Nanobody design against a DUF4160 domain-containing protein

The target is a DUF4160 domain-containing protein from Longimicrobium sp., and the sequence used may be one domain of it. The site consists of a largely hydrophobic helical surface, a neighbouring loop and an acidic residue on a strand. Everything said here about structures and outcomes comes from computational prediction, not measurement.

Target sequence: MPVIIREGSWRIWIHTDDHGRPHVHVYRRGARAKILLPTAGAPAGVLSRRAMTDRDAVAAVALVEVYAEELMSAWRRIHGLSETD

Starting nanobody: QVQLQESGGGLVQAGGSLRLSCAASGRTSDLNVVGWFRQAPGKEREFVAAIIFIIDKTKYVDSVKGRFTISRDNSKNTVYLEMNSLKPEDTAVYYCGASDGYSGGFYRPERYDYWGQGTQVTVSS

Modelled complex:
């Protein structure tokens, strides 16, 4: 699984075998979450989390939104989508 | 409750600079995000820049990257927007917004709970 973003103790990954709505996996010190990438109609949101505090979940959502363009570009590249699709 | 007051707007020639201030008072210790937005006549309020405290990150709309800088002075509870290389298209009322309930959407005005009254920035050619 490629690590797309490294931010301090945070890691953001895109799984190559995932499908459906664009999402990323966020990891920090044993805590993890799946987070939907933001769209024009909705901000990023937590799909699921494990061993993650409310404060860390807010931070994870914020990180995903800060890096949203980069993450969406990587999602499309990894899953073989073009800009026009 | 949090109250916000913008200042520092005015009339400036293209290529000039201004620094906007957003002074916060009240229960400011719980704020997660402060953002600058702007509204030109007949247009919706649009995102300019945000400082997201919980991750210590800043974000800008593409049209202002490299020209505008958002920063914070915690000793004064003040967030600044330094605006350089101003263009006529930067003309707008600039608003600061803040939230203590951040759950995503720093670029969306509806995600902000507190607003100032705005400060006019006019950039002449």
């Amino acid at each position: 699984m490629p690590v797309i973003i490294r931010e301090g103790s945070w890691r953001i990954w895109i799984h190559t075998d995932d499908h459906g709505r664009p999402h990323v996996h966020v990891y920090r010190r044993g805590a993890r979450a799946k987070i939907l990438l933001p769209t024009a109609g909705a901000p990023a949101g937590v799909l699921s989390r494990r061993a993650m505090t409310d404060r860390d979940a807010v931070a994870a959502v914020a990180l995903v939104e800060v890096y949203a363009e980069e993450l969406m570009s990587a999602w499309r590249r990894i899953h073989g989508l073009s800009e026009t699709d | 409750q949090v109250q916000l007051q913008e200042s520092g707007g005015g009339l400036v020639q293209a290529g000039g600079s201004l620094r906007l201030s957003c002074a916060a008072s009240g229960r400011t210790s719980d704020l997660n995000v402060v953002g600058w937005f702007r509204q030109a006549p007949g247009k919706e309020r649009e995102f300019v820049a945000a400082i997201i405290f919980i991750i210590d990150k800043t974000k800008y709309v593409d049209s202002v990257k490299g020209r505008f800088t958002i920063s914070r002075d915690n000793s004064k509870n003040t967030v600044y927007l330094e605006m350089n290389s101003l263009k006529p298209e930067d003309t707008a009322v600039y608003y600061c917004g803040a939230s203590d309930g951040y759950s995503g959407g720093f670029y969306r005005p509806e995600r902000y709970d507190y607003w100032g009254q705005g400060t006019q920035v006019t950039v002449s050619s």

Numbering is sequential along each chain and follows no antibody scheme. The target's helical surface spans V58 to Y67, its loop runs from P38 to P43, and the strand carries E7.

In the starting model, the nanobody's CDR2 lays I54 and I55 against the helix, while K57 forms a salt bridge with the target's E7. From CDR3, Y102, G105 and F106 gather around the target's E65, and R108 and R111 reach the loop. Every substitution is in the nanobody, and each candidate is compared with the parent sequence, the best design up to that point.

The first candidate combines K57I, S99D, G101Y and R111N, and ranks far lower than the parent sequence. Isoleucine at 57 packs against the target's E7 and V66 but cannot make lysine's salt bridge to E7 or its hydrogen bond to Y67. N111 leaves the target's P43, and positions 99 and 101 have no steady contact before or after. The nanobody's Y102 also loses its bond to E65, and R108 its packing on the loop. The damage cannot be assigned to any one substitution.

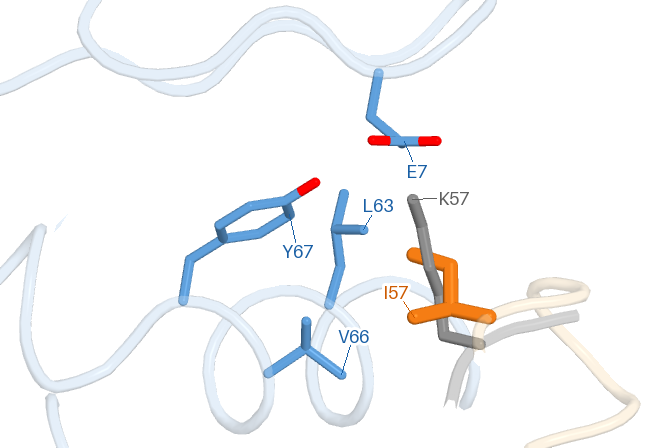
K57I beside the target's E7, L63, V66 and Y67, with the old side chain gray, the new one orange and target residues blue. In every panel, a dashed line is a polar contact in that particular model; a bond that most other predictions lack is treated as absent in the text.

With K59M in CDR2 and Y107W in CDR3, the modelled interface improves. Methionine trades a hydrogen bond to the backbone of the target's V66 for packing on that residue. Where tyrosine only grazes the target, the larger tryptophan rests on P43 and E65, although the nanobody's R108 loses its contacts with A40 and A42. Added nonpolar contact probably explains the gain, which could come from either change. Both enter the parent sequence.

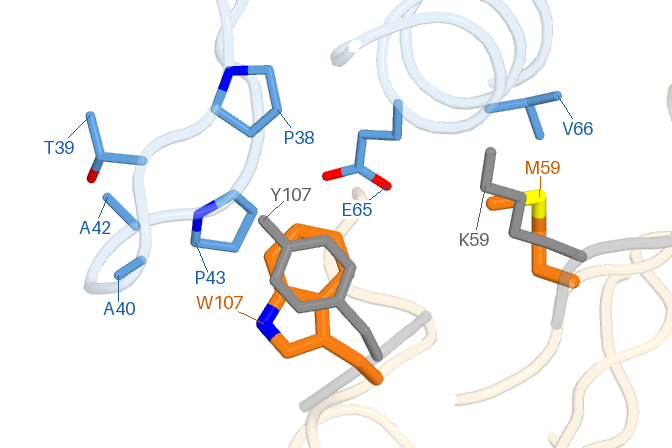
Y107W and K59M with the target's P38, T39, A40, A42, P43, E65 and V66.

K57I on its own is predicted to be deleterious. Both side chains pack on the target's V66, but only lysine ends in a charged amine that can pair with E7 and hydrogen-bond to Y67. Isoleucine's packing on E7 appears to be a poor replacement for those polar interactions.

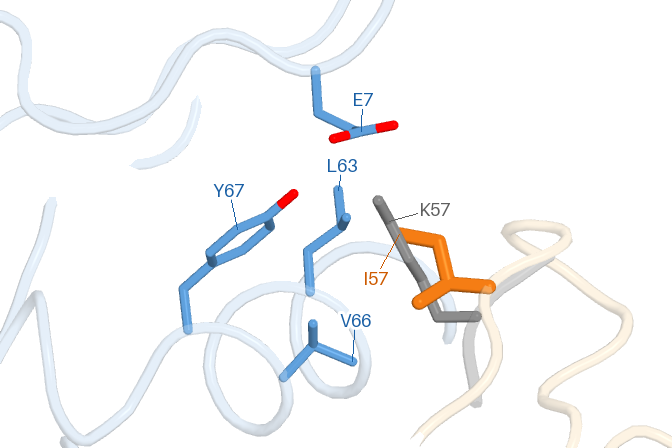
K57I near the target's E7, L63, V66 and Y67.

A candidate carrying Y102W and W107I scores below the parent sequence. W102 keeps the contact with the target's A62 but loses V58 and the hydrogen bond to E65, which plausibly needs the tyrosine hydroxyl. The smaller I107 has no steady contact where tryptophan covers P43 and E65. The nanobody's R108 exchanges its bond to G41 for bonds to the backbone of T39, A40 and A42, apparently without making up the loss.

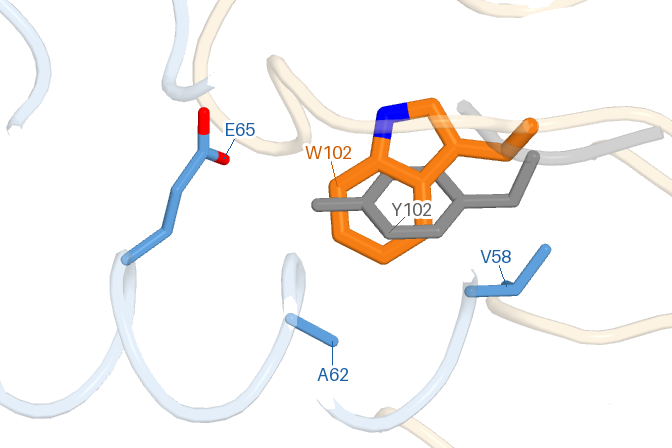
Y102W with the target's V58, A62 and E65.

Pairing I55Y with W107I ranks far lower. The model cannot place this nanobody with confidence, so there are no new contacts to interpret. The pair removes both the isoleucine that sits on the target's A59, A62 and L63 and the tryptophan that sits on P43 and E65.

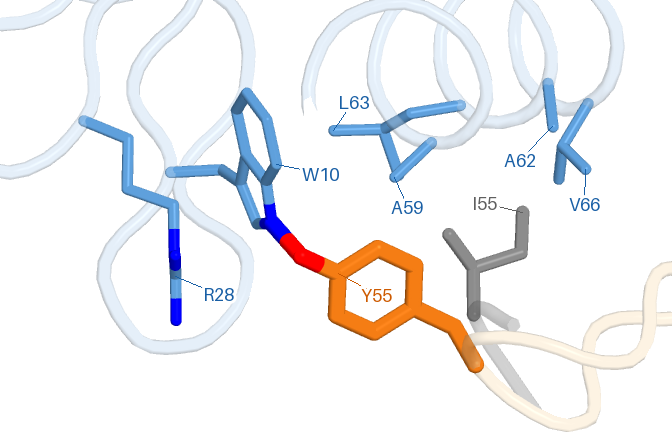
I55Y among the target's W10, R28, A59, A62, L63 and V66.

G105S together with R111K is predicted to weaken binding. Serine preserves the backbone hydrogen bond to the target's E65, but K111 does not keep arginine's contact with P43. The nanobody's W107 also leaves P43, and R108 loses its bond to G41. CDR3 seems to loosen from the target loop, though either substitution could be responsible.

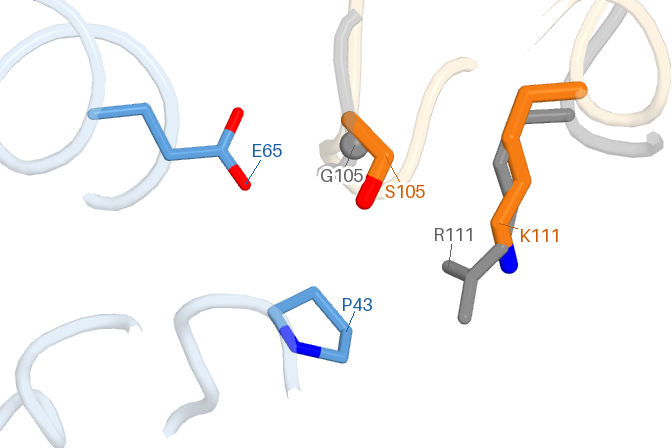
G105S and R111K with the target's P43 and E65.

The single substitution R108L is predicted to be beneficial. Arginine packs on the target's P43 and hydrogen-bonds to the backbone of G41, whereas leucine packs along G41, A42 and P43. The neighbouring W107 gains a hydrogen bond to the backbone of the target's A40. A compact hydrophobic side chain probably suits this uncharged glycine, alanine and proline surface better than a long charged one. L108 joins the parent sequence.

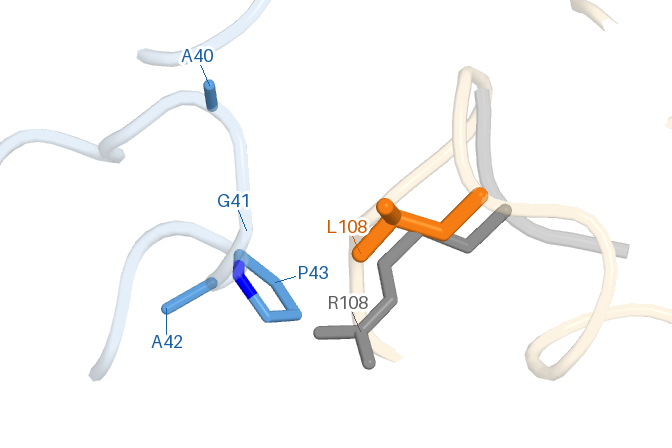
R108L against the target's A40, G41, A42 and P43.

G101Y alone is predicted to be neutral. Neither glycine nor tyrosine contacts the target steadily, although the adjacent Y102 gains packing on the target's V58. The ring is tolerated, but the parent sequence keeps glycine.

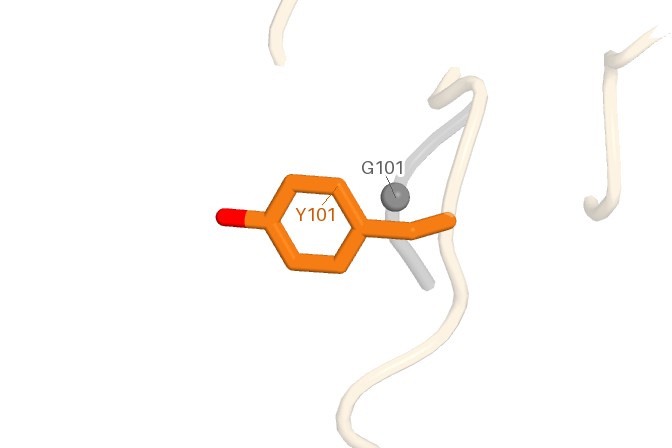
G101Y, with no target residue near enough to be drawn.

With G104S and F106Q, the modelled interface deteriorates sharply. S104 adds a hydrogen bond to the backbone of the target's A44, where glycine makes only glancing contacts, but Q106 largely gives up phenylalanine's packing on E65. The nanobody's W107 loses its bond to A40, and L108 its contact with G41. New contacts elsewhere, including a salt bridge from framework K65 to the target's E69, suggest a shifted pose in which the additions do not repay the losses.

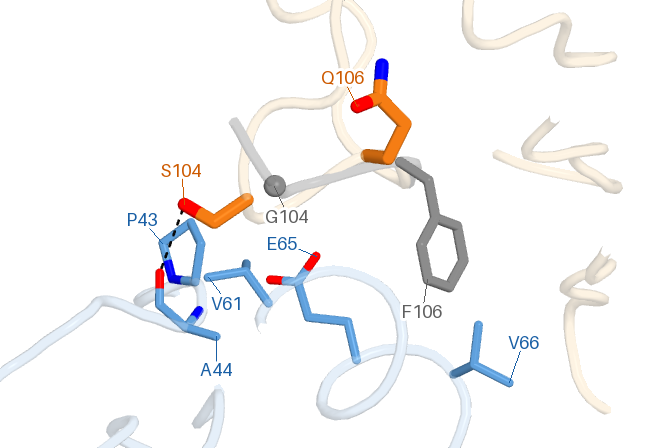
G104S and F106Q with the target's P43, A44, V61, E65 and V66.

R111E ranks level with the parent sequence and is not kept. Glutamate only brushes the target's P43, on which arginine packs. Since even a charge reversal makes little difference, this contact is probably peripheral.

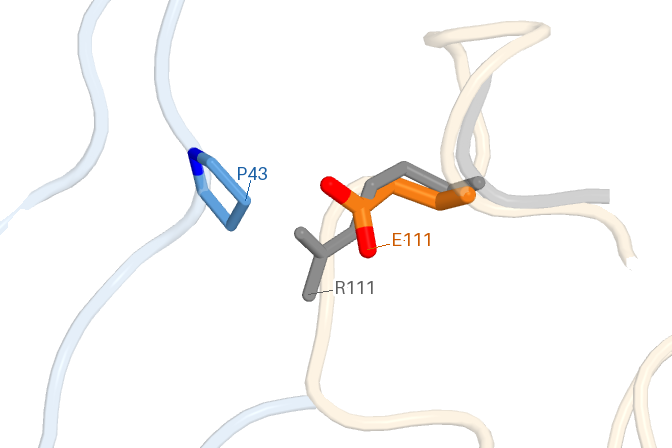
R111E beside the target's P43.

The combination of K57D and G104L scores far below the parent sequence. No reliable pose emerges, so any explanation rests on the parent model. Aspartate would put a negative charge where lysine pairs with the target's E7, and leucine would add bulk where glycine lies close to P43, V61 and E65.

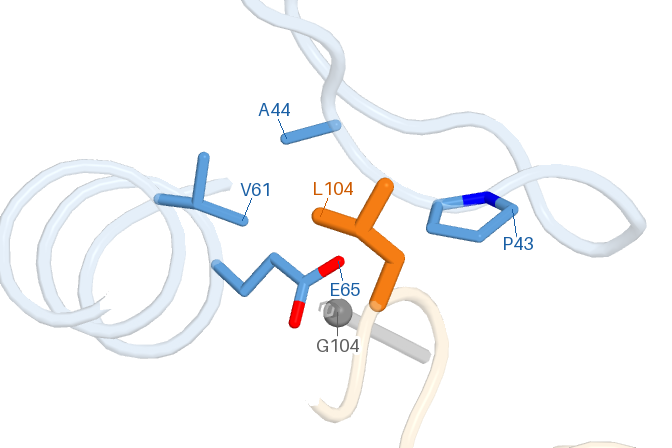
G104L, overlaid on the earlier design's pose, with the target's P43, A44, V61 and E65.

M59L, Y102M, G104V and W107H together are predicted to be strongly deleterious. Leucine at 59 keeps the packing on the target's V66, and V104 gains contact with P43, A44 and E65. However, M102 has lost the hydrogen bond to E65, and H107 holds none of tryptophan's contacts with P38, A40, P43 and E65. Removing the two large aromatics is a likely cause, though valine could also be displacing CDR3.

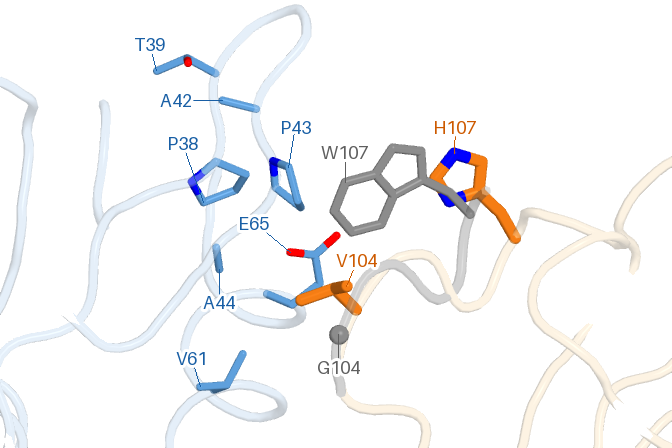
W107H and G104V with the target's P38, T39, A42, P43, A44, V61 and E65.

I55V leaves the ranking essentially unchanged. Valine packs on the target's A59, A62 and L63 just as isoleucine does, so the extra carbon seems dispensable. The parent sequence stays as it is.

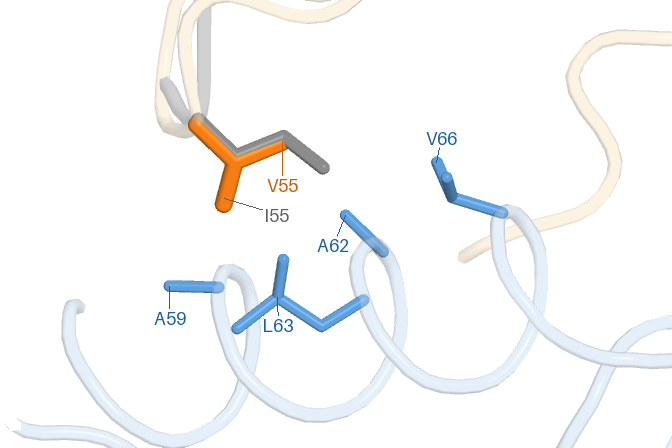
I55V against the target's A59, A62, L63 and V66.

A candidate with I55T, G104F, F106Y and L108Y ranks far lower. Its placement on the target is too uncertain to read contacts from. Threonine would bring a hydroxyl to the hydrophobic patch on the helix, and the other changes enlarge CDR3 residues at or near the interface, but these possible causes cannot be separated.

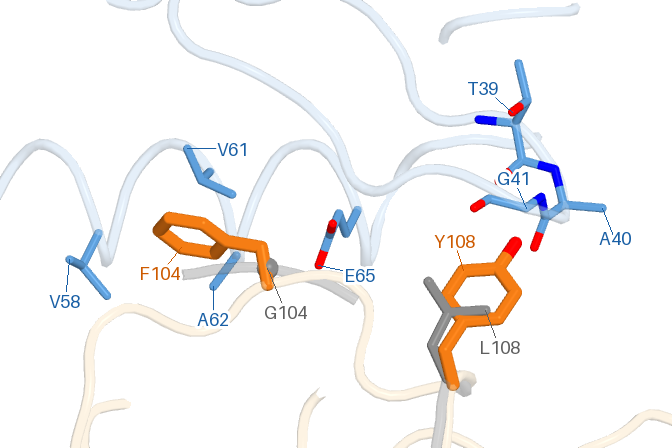
L108Y and G104F, overlaid on the earlier design's pose, with the target's T39, A40, G41, V58, V61, A62 and E65.

The set I55W, S103T, F106M and R111G is predicted to weaken binding greatly. W55 keeps isoleucine's contacts, extends to the target's E7 and W10, and hydrogen-bonds to the backbone of A59. M106 still packs on E65, and T103 stays as marginal as serine. G111 loses the target's P43 and the nanobody's I54 loses R55, but the contacts do not explain so large a drop. A broader footprint at one position does not guarantee a better design.

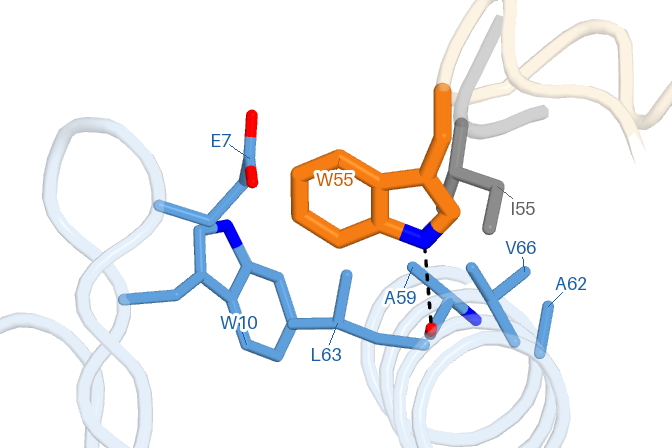
I55W with the target's E7, W10, A59, A62, L63 and V66.

Combining N32H, I55V, G101Y and S103R scores above the parent sequence. Y101 now packs on the target's V58, as does Y102, and H32 in CDR1 comes within grazing distance of it. V55 keeps the same helix contacts, R103 only skims P43, and the nanobody's I54 moves from R55 and A59 to A62. Fuller coverage of V58 is a plausible explanation. Because I55V and G101Y are each neutral alone, the gain may need the other substitutions or the combination. All four pass into the parent sequence.

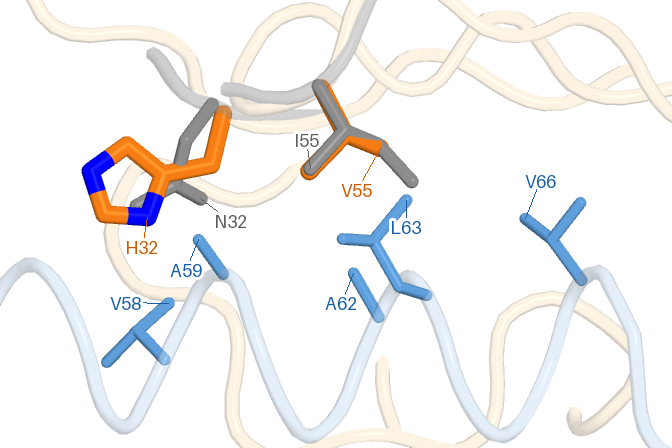
I55V and N32H with the target's V58, A59, A62, L63 and V66.

W107L by itself is predicted to be deleterious. Tryptophan packs on the target's P38, P43 and E65 and hydrogen-bonds to the backbone of A40, while leucine makes no steady contact. Hydrophobicity alone appears insufficient here, since the indole also supplies reach and a hydrogen-bond donor.

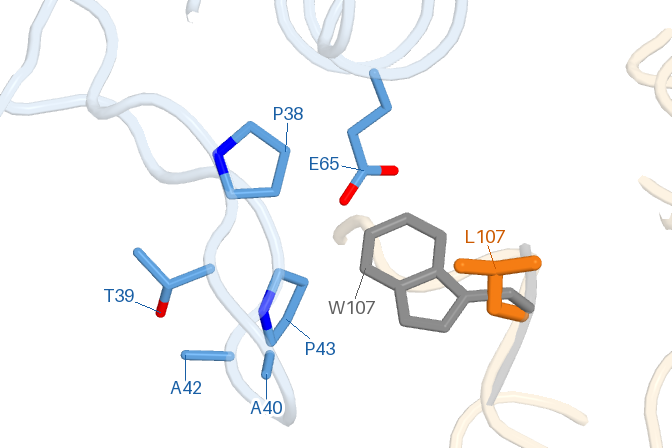
W107L with the target's P38, T39, A40, A42, P43 and E65.

With Y102K and W107V, the candidate ranks far lower. K102 only brushes the target's V58, giving up tyrosine's packing on V58 and A62 and its bond to E65, and it forms no salt bridge in exchange. V107 loses all of tryptophan's contacts. The drop exceeds that for W107L, which suggests that Y102 matters too, although valine may simply be a poorer replacement than leucine.

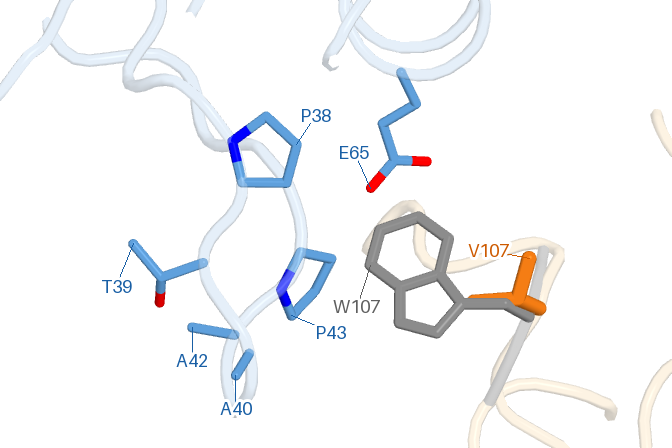
W107V with the target's P38, T39, A40, A42, P43 and E65.

The best design overall carries N32H, I55V, K59M, G101Y, S103R, Y107W and R108L. It ranks far higher than the starting nanobody, and its interface is predicted with confidence.

Final nanobody: QVQLQESGGGLVQAGGSLRLSCAASGRTSDLHVVGWFRQAPGKEREFVAAIIFIVDKTMYVDSVKGRFTISRDNSKNTVYLEMNSLKPEDTAVYYCGASDYYRGGFWLPERYDYWGQGTQVTVSS

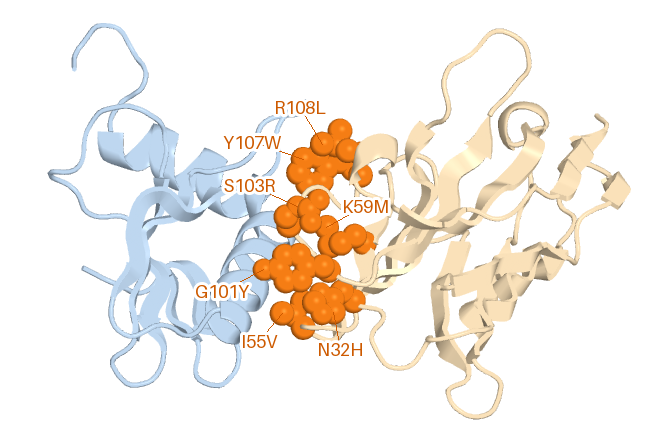
The final complex, with the target pale blue, the nanobody pale orange and side chains that differ from the start as orange spheres.

Against this target, the predictions favor hydrophobic coverage of the helix and loop, held by well-placed polar interactions. The clearest preferences in the nanobody are lysine at 57 for the target's E7 and Y67, tryptophan at 107 to span the loop and E65, and leucine over arginine at 108 against G41 and P43. On the helix, isoleucine or valine at 55 suits A59, A62 and L63. The best model also uses I54, Y101 and Y102 around the target's V58 and A62, M59 on V66, and Y102, the G105 backbone and F106 at E65, though their individual contributions are less certain. Position 111 accepts either charge.

The predictions argue against removing the positive charge at 57 or shrinking the side chain at 107. Replacing Y102, G104, G105 or F106, or putting an aromatic or polar residue at 55, also accompanies lower rankings, but only in combination with other substitutions, so these remain cautions.